# Editing a nanobody against an HPt domain-containing protein

A glutamate on one helix of the target, an HPt domain-containing protein from Gammaproteobacteria, lay against the CDR2 loop of the starting 119-residue nanobody. All structures and binding effects described here were computed, and none was measured.

Target sequence: MSEYSYGWEKLHVSIHALAGPGTQSERLVNAVVFNLIHIDSGVDLPPSIRDEFEEFISYISSGEPKGEEGTVEAKVNTFSDFDLKLAVERIISFYDQVCRYMEPS

Starting nanobody: QVQLVESGGGLVQAGGSLRLSCAASGSNGRVLEMGWYRQAPGKQRELVATITGRGRTTYADSVKGRFTISRDNAKNTVYLQMNSLKPEDTAVYYCRHLEIGPNGLYAYWGQGTQVTVSS

Folding the sequences together gives this model.
Amino acid sequence: MSEYSYGWEKLHVSIHALAGPGTQSERLVNAVVFNLIHIDSGVDLPPSIRDEFEEFISYISSGEPKGEEGTVEAKVNTFSDFDLKLAVERIISFYDQVCRYMEPS
Amino acid sequence: QVQLVESGGGLVQAGGSLRLSCAASGSNGRVLEMGWYRQAPGKQRELVATITGRGRTTYADSVKGRFTISRDNAKNTVYLQMNSLKPEDTAVYYCRHLEIGPNGLYAYWGQGTQVTVSS
Repeated sequence: MSEYSYGWEKLHVSIHALAGPGTQSERLVNAVVFNLIHIDSGVDLPPSIRDEFEEFISYISSGEPKGEEGTVEAKVNTFSDFDLKLAVERIISFYDQVCRYMEPS
Repeated sequence: QVQLVESGGGLVQAGGSLRLSCAASGSNGRVLEMGWYRQAPGKQRELVATITGRGRTTYADSVKGRFTISRDNAKNTVYLQMNSLKPEDTAVYYCRHLEIGPNGLYAYWGQGTQVTVSS
């Protein structure tokens, strides 16, 4: 098992959330909120993607809540269809990159 | 409840220095990002600097080279060293933490500390 198994697992489950039920906005919020924010980039991710991953989290959590929603939902509520597609593609890219560090068991 | 308490503000002459501190209490979650924002009278609040758990920093262009953000993870405290201060830096400075909660990331803000730079 790779030293990045936890980061891989969270990205893997986030892909399943993206493929799950609900609107694309709901799936994106769930993928981030329940999986990706729990990744400790300095421990769980390869050095080569740490800065990009942290930038992504900062970006997608930059919303200004108007009620009781979290910052991620607040941000995603502002997304166009293009913003949604791009965010999903960035998550897939992180997963693909981490997979390259995983060894066969 | 998370409470953020800023300190270190005050009155200083142009060219001087101040060090701001922000200590968090009541935090039960992991802090993903700490930062400093400022708001001058009649203006919108603006980002000054951020730092992640790993130590990755960002700075507003207006403060690059003069301000340094740092953190002490053991004390759950973030600092802003402000050098070469200008009258334009006069503002209320706010500390912000992004923390993991049960259902997402939540932003917590301090009460603010006044920084006044006299010419």

Numbering runs sequentially along each chain, without an antibody scheme. That glutamate, the target's Glu54, formed an acidic patch with Asp51, while the nanobody's CDR3 lay across the target's Ile37 and a stretch from Gly70 to Val72. Each step edited the template, meaning the best design so far, and was compared with it.

## 1. Glycine 104 to aspartate

Changing glycine 104 to aspartate in CDR3 was predicted to strengthen binding greatly. Glycine had only grazed the target's Val33 and Ile37. Aspartate rested against Val33, Gly70 and Val72 and hydrogen-bonded to the backbone of Gly70, Val72 and Glu73. Backbone NH groups at the start of a helix suit a carboxylate, which probably outweighed the nearby negative charge of Glu73. This design became the template.

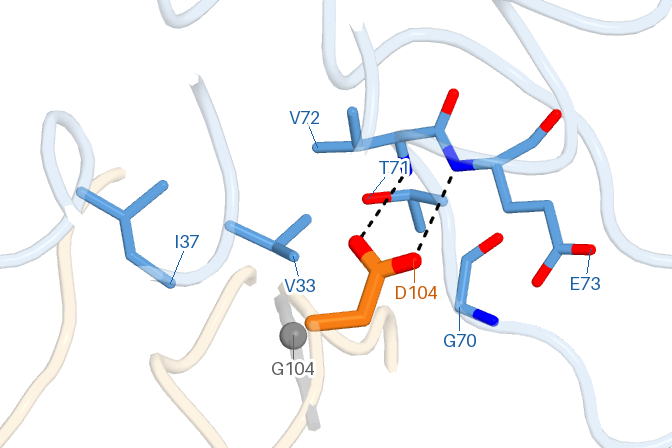
Glycine 104 to aspartate, with the old side chain gray, the new one orange, and target residues including Val33, Gly70, Val72 and Glu73 blue. Dashes in these pictures mark polar contacts in a single prediction; the description keeps to bonds found in a majority of the models.

## 2. Arginine 56 to tyrosine

Editing arginine 56 to tyrosine in CDR2 left predicted affinity about unchanged. Arginine had lain against the target's Asp51 and Glu54, with a salt bridge to the latter. Tyrosine contacted Gly42, Arg50 and Glu54 and hydrogen-bonded to Asp51, apparently an even trade amid small shifts elsewhere. The template kept arginine.

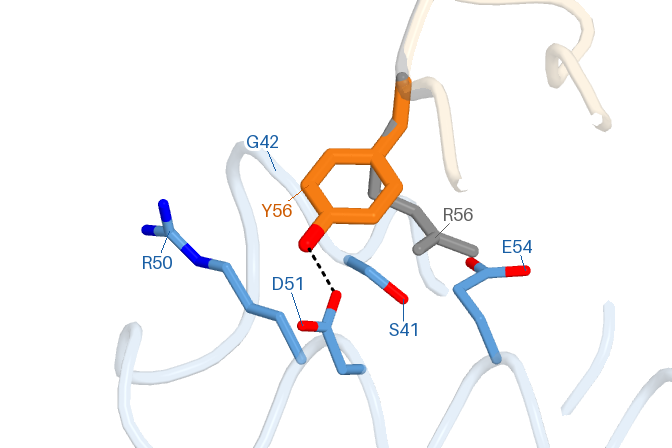
Arginine 56 to tyrosine near the target's Arg50, Asp51 and Glu54, with the old binder overlaid on the new pose.

## 3. Aspartate 104 to valine and leucine 105 to alanine

With aspartate 104 changed to valine and leucine 105 to alanine, both in CDR3, the nanobody was predicted to bind worse. Valine touched the target's Gly70 but could not reproduce aspartate's hydrogen bonds. Alanine kept the main-chain bonds to Thr71 but lost leucine's packing against Ile37 and Val72. Either loss could have mattered, and new contacts elsewhere did not compensate. Neither edit was retained.

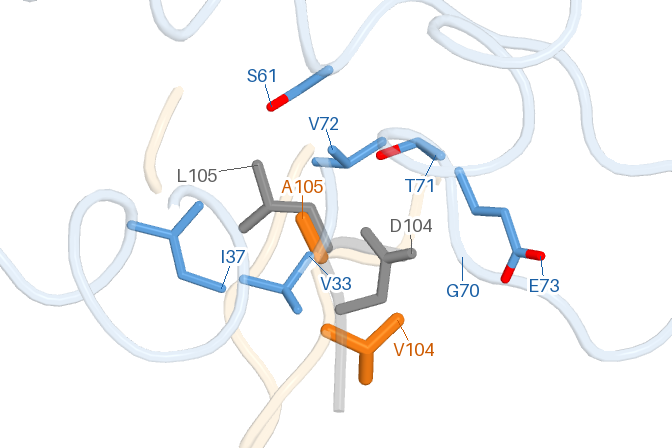
Aspartate 104 to valine and leucine 105 to alanine, beside the target's Ile37 and Gly70 through Glu73.

## 4. Arginine 54 to glycine and leucine 105 to methionine

Predicted affinity decreased sharply when arginine 54 went to glycine in CDR2 and leucine 105 to methionine in CDR3. Glycine gave up the salt bridges to the target's Asp51 and Glu54, and the binder's Arg96 lost its hydrogen bond to the Ser61 backbone. Methionine preserved leucine's contacts and also reached Ser61. The missing arginine seemed the likelier cause, although the edits were not separated. The template stayed as it was.

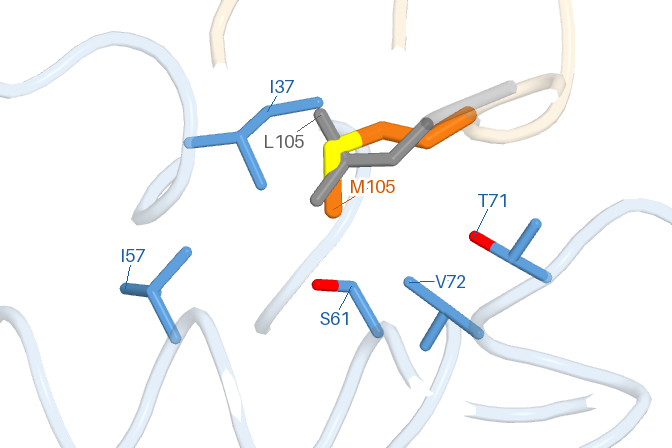
Leucine 105 to methionine, with the target's Ile37, Ser61, Thr71 and Val72.

## 5. Glycine 53 to serine

The CDR2 edit of glycine 53 to serine was predicted to bind about as well as the template. Neither residue made lasting contact with the target, so the added hydroxyl apparently had nothing to offer. Glycine remained.

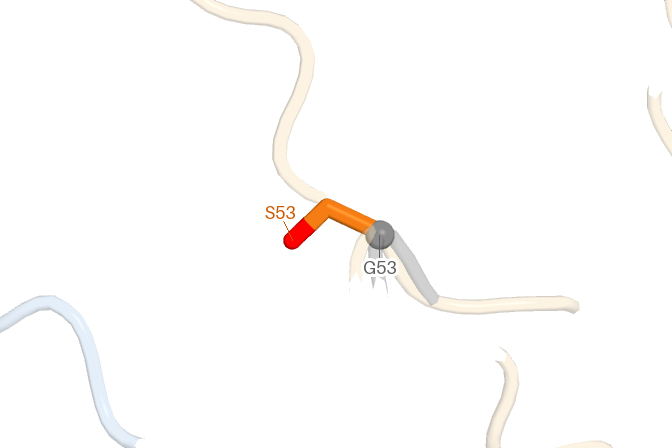
Glycine 53 to serine, with no target residue near enough to be drawn.

## 6. Tyrosine 106 to asparagine

Changing tyrosine 106 to asparagine in CDR3 was predicted to weaken binding substantially. Tyrosine had rested on the target's Gly70, which asparagine hardly reached. Glycine leaves a flat piece of backbone exposed, and a broad ring probably covered it better than a short amide. Tyrosine was kept.

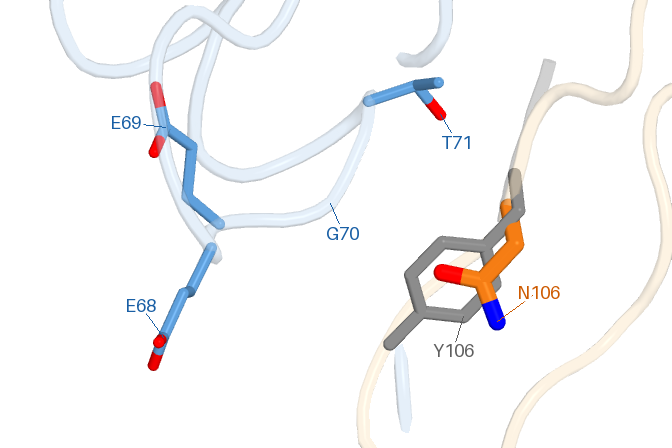
Tyrosine 106 to asparagine, next to the target's Glu68 through Thr71.

## 7. Leucine 105 to glutamine

With leucine 105 changed to glutamine in CDR3, the design was predicted to bind far worse. Leucine had nestled against the target's Ile37 and Val72, whereas the variant could not be placed reliably on the target. A polar amide plausibly suited that greasy surface poorly, though no new contacts were available to confirm this. The edit was dropped.

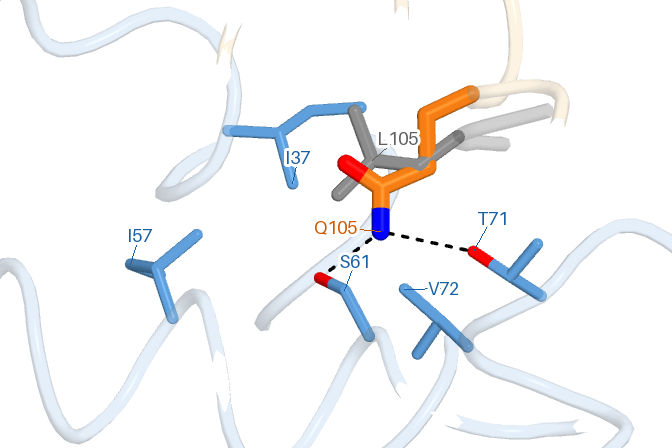
Leucine 105 to glutamine, among the target's Ile37, Ile57, Thr71 and Val72.

## 8. Isoleucine 100 to proline and leucine 105 to methionine

Predicted affinity increased when isoleucine 100 went to proline and leucine 105 to methionine, both in CDR3. Proline lay against the target's Ile37, as isoleucine had. Methionine kept Ile37 and the main-chain bonds to Thr71, and exchanged Val72 for Ser61. Proline may have stiffened the loop, or flexible methionine may have fitted better, but neither could be credited alone. Methionine's presence here also pointed toward the lost arginine as the problem in step 4. Both edits entered the template.

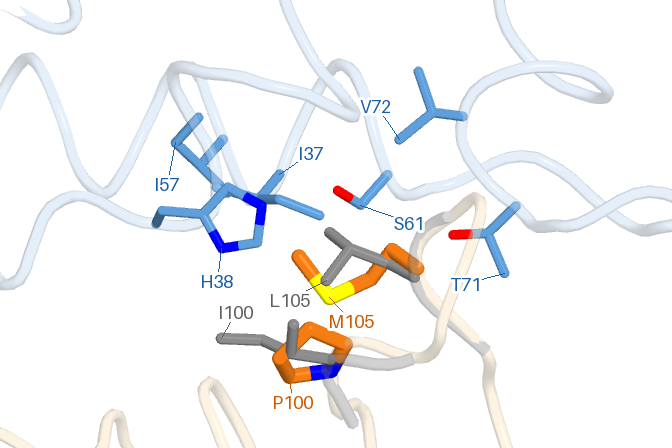
Isoleucine 100 to proline and leucine 105 to methionine, with the target's Ile37, His38, Ser61 and Thr71.

## 9. Methionine 105 to tyrosine and tyrosine 106 to histidine

Editing methionine 105 to tyrosine and tyrosine 106 to histidine in CDR3 was predicted to weaken binding severely. Tyr105 added the target's Ile57 and Val72 to methionine's contacts, but His106 only brushed Gly70 and Thr71. The binder's Asp104 also lost its bond to Gly70, and Leu98 left Ser61. Crowding at 105, poorer cover at 106, or both may have unsettled the loop. The pair was discarded.

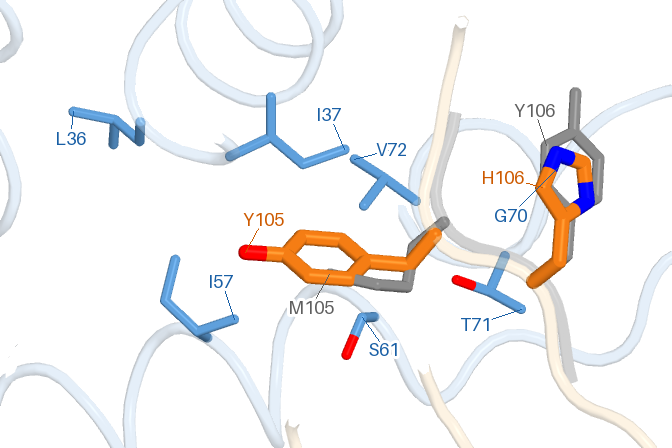
Methionine 105 to tyrosine and tyrosine 106 to histidine, near the target's Ile37, Ile57, Gly70 and Val72.

## 10. Tyrosine 106 to lysine

The variant with tyrosine 106 changed to lysine in CDR3 was predicted to bind worse. Lysine no longer covered the target's Gly70 and merely skimmed Glu68 and Thr71, forming no salt bridge. As with asparagine, losing tyrosine's broad face was the likely cost. The template was unchanged.

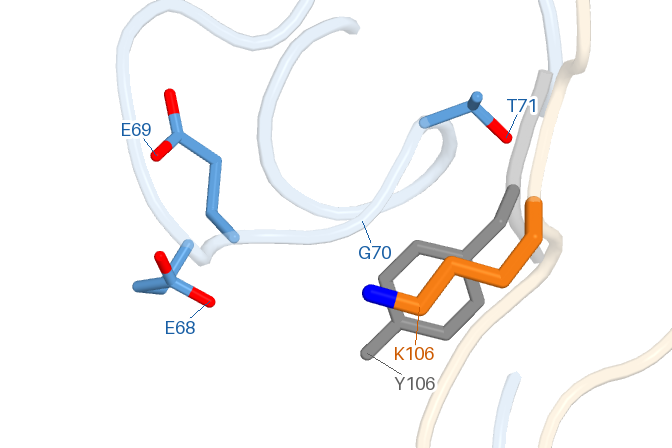
Tyrosine 106 to lysine, alongside the target's Glu68 through Thr71.

## 11. Leucine 98 to tyrosine

Changing leucine 98 to tyrosine in CDR3 brought a large decrease in predicted affinity. Leucine had sat against the target's Ser61. Tyrosine met Thr71 instead, and the binder's Arg96 lost its bond to the Ser61 backbone, suggesting that the larger ring disturbed the local fit. Leucine stayed.

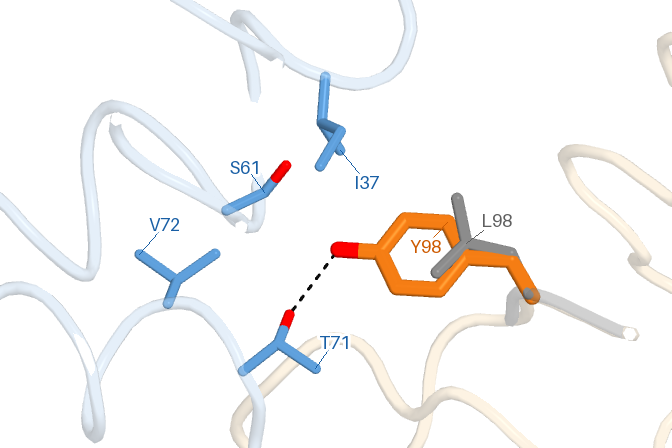
Leucine 98 to tyrosine near the target's Ser61 and Thr71, with the old binder overlaid on the new pose.

## 12. Leucine 98 to serine and aspartate 104 to threonine

Together, the CDR3 edits of leucine 98 to serine and aspartate 104 to threonine were predicted to weaken binding greatly. No dependable pose emerged. The variant lacked both the leucine that had touched the target's Ser61 and the carboxylate that had held the backbone around Val72, so the cost could not be apportioned. Neither edit went forward.

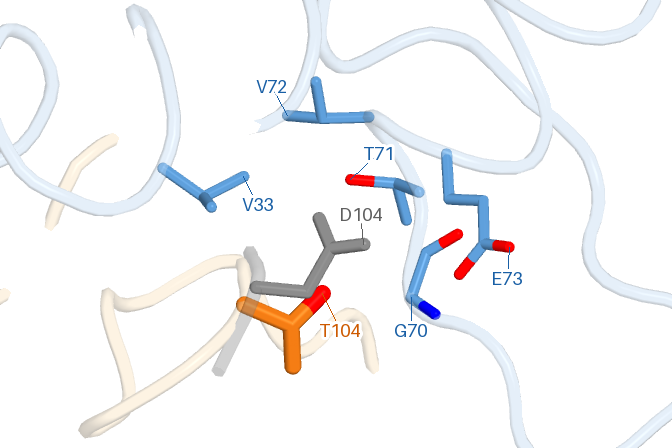
Aspartate 104 to threonine near the target's Val33 and Gly70 through Glu73, with the variant overlaid on the earlier pose.

## 13. Glycine 29 to phenylalanine and arginine 54 to asparagine

With glycine 29 changed to phenylalanine in CDR1 and arginine 54 to asparagine in CDR2, the nanobody was predicted to bind much worse. Its position on the target was uncertain. Gly29 had made no steady contact, while Arg54 had formed salt bridges with the target's Asp51 and Glu54. Neutral asparagine could not supply those, though phenylalanine might also have distorted CDR1. The template was retained.

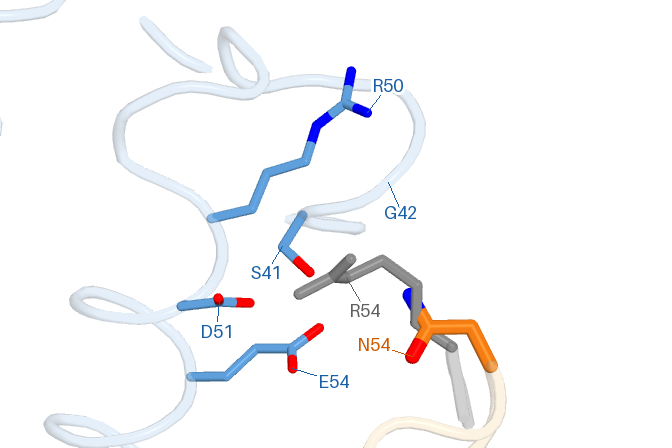
Arginine 54 to asparagine near the target's Arg50, Asp51 and Glu54, with the variant overlaid on the earlier pose.

## 14. Arginine 54 to tyrosine

Predicted affinity decreased on changing arginine 54 to tyrosine in CDR2. Tyrosine lay against the target's Ser41, Arg50, Asp51 and Glu54 and hydrogen-bonded to Asp51. However, the salt bridges disappeared, as did the bond from the binder's Arg96 to Ser61. Packing apparently could not replace positive charge here, so arginine remained.

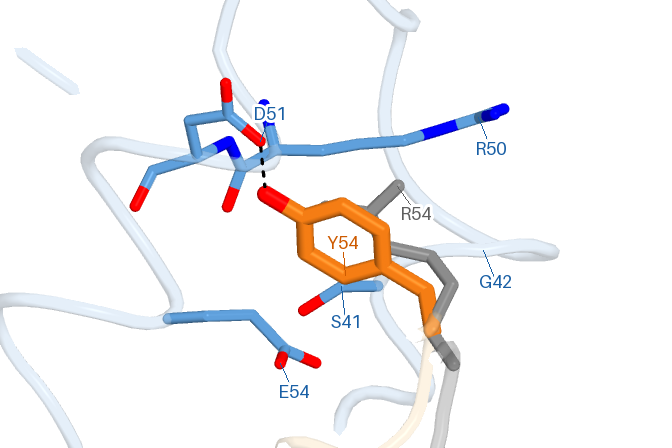
Arginine 54 to tyrosine, with the target's Ser41, Arg50, Asp51 and Glu54.

## 15. Leucine 32 to phenylalanine

Changing leucine 32 to phenylalanine in CDR1 was predicted to strengthen binding. Leucine had scarcely reached the target's Ile37, whereas phenylalanine settled against Glu54, Ile57 and Ser58, probably filling unused space along that helix. The binder's Asp104 gained a bond to the Thr71 backbone, while Leu98 lost contact with Ser61. This design became the template.

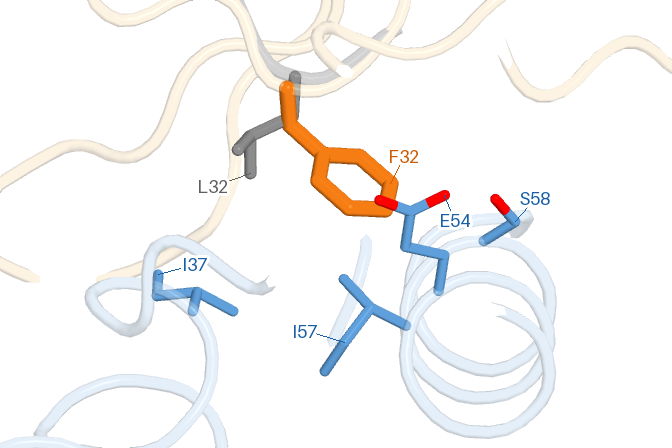
Leucine 32 to phenylalanine, beside the target's Ile37, Glu54, Ile57 and Ser58.

## 16. Glycine 101 to glutamate

The CDR3 edit of glycine 101 to glutamate was predicted to bind far worse. Glycine had lightly touched the target's Ile37 and His38, and the variant found no trustworthy pose. Contacts did not explain the loss, but the turn after Pro100 may have needed glycine's flexibility. The edit was set aside.

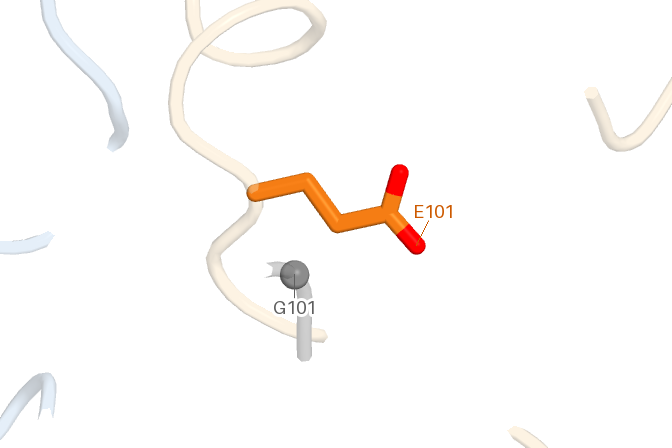
Glycine 101 to glutamate, with the variant overlaid on the earlier pose and no target residue near enough to be drawn.

## The final design and the target's preferences

The best design came from step 15 and carried Phe32, Pro100, Asp104 and Met105. It was predicted to bind far better than the starting nanobody, with a confidently modelled interface.

Final nanobody: QVQLVESGGGLVQAGGSLRLSCAASGSNGRVFEMGWYRQAPGKQRELVATITGRGRTTYADSVKGRFTISRDNAKNTVYLQMNSLKPEDTAVYYCRHLEPGPNDMYAYWGQGTQVTVSS

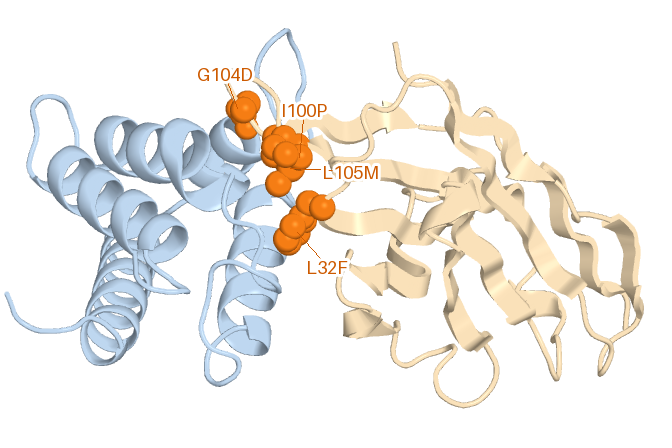
The whole final complex, with the target pale blue, the binder pale orange, and side chains that differ from the start as orange spheres.

The predictions favored a binder with aspartate at 104 to engage the target's backbone from Gly70 to Glu73. Beside it, they favored leucine or methionine at 105 against Ile37, with main-chain bonds to Thr71, and tyrosine at 106 over Gly70. Arginine at 54 suited the target's Asp51 and Glu54, and phenylalanine at 32 suited the helix around Ile57. Proline at 100 was supported only together with Met105, while serine at 53 and tyrosine at 56 made little difference.

The predictions argued against removing the charge at 54, placing a polar amide at 105, giving up tyrosine at 106, enlarging Leu98 to tyrosine, or replacing Gly101 with glutamate.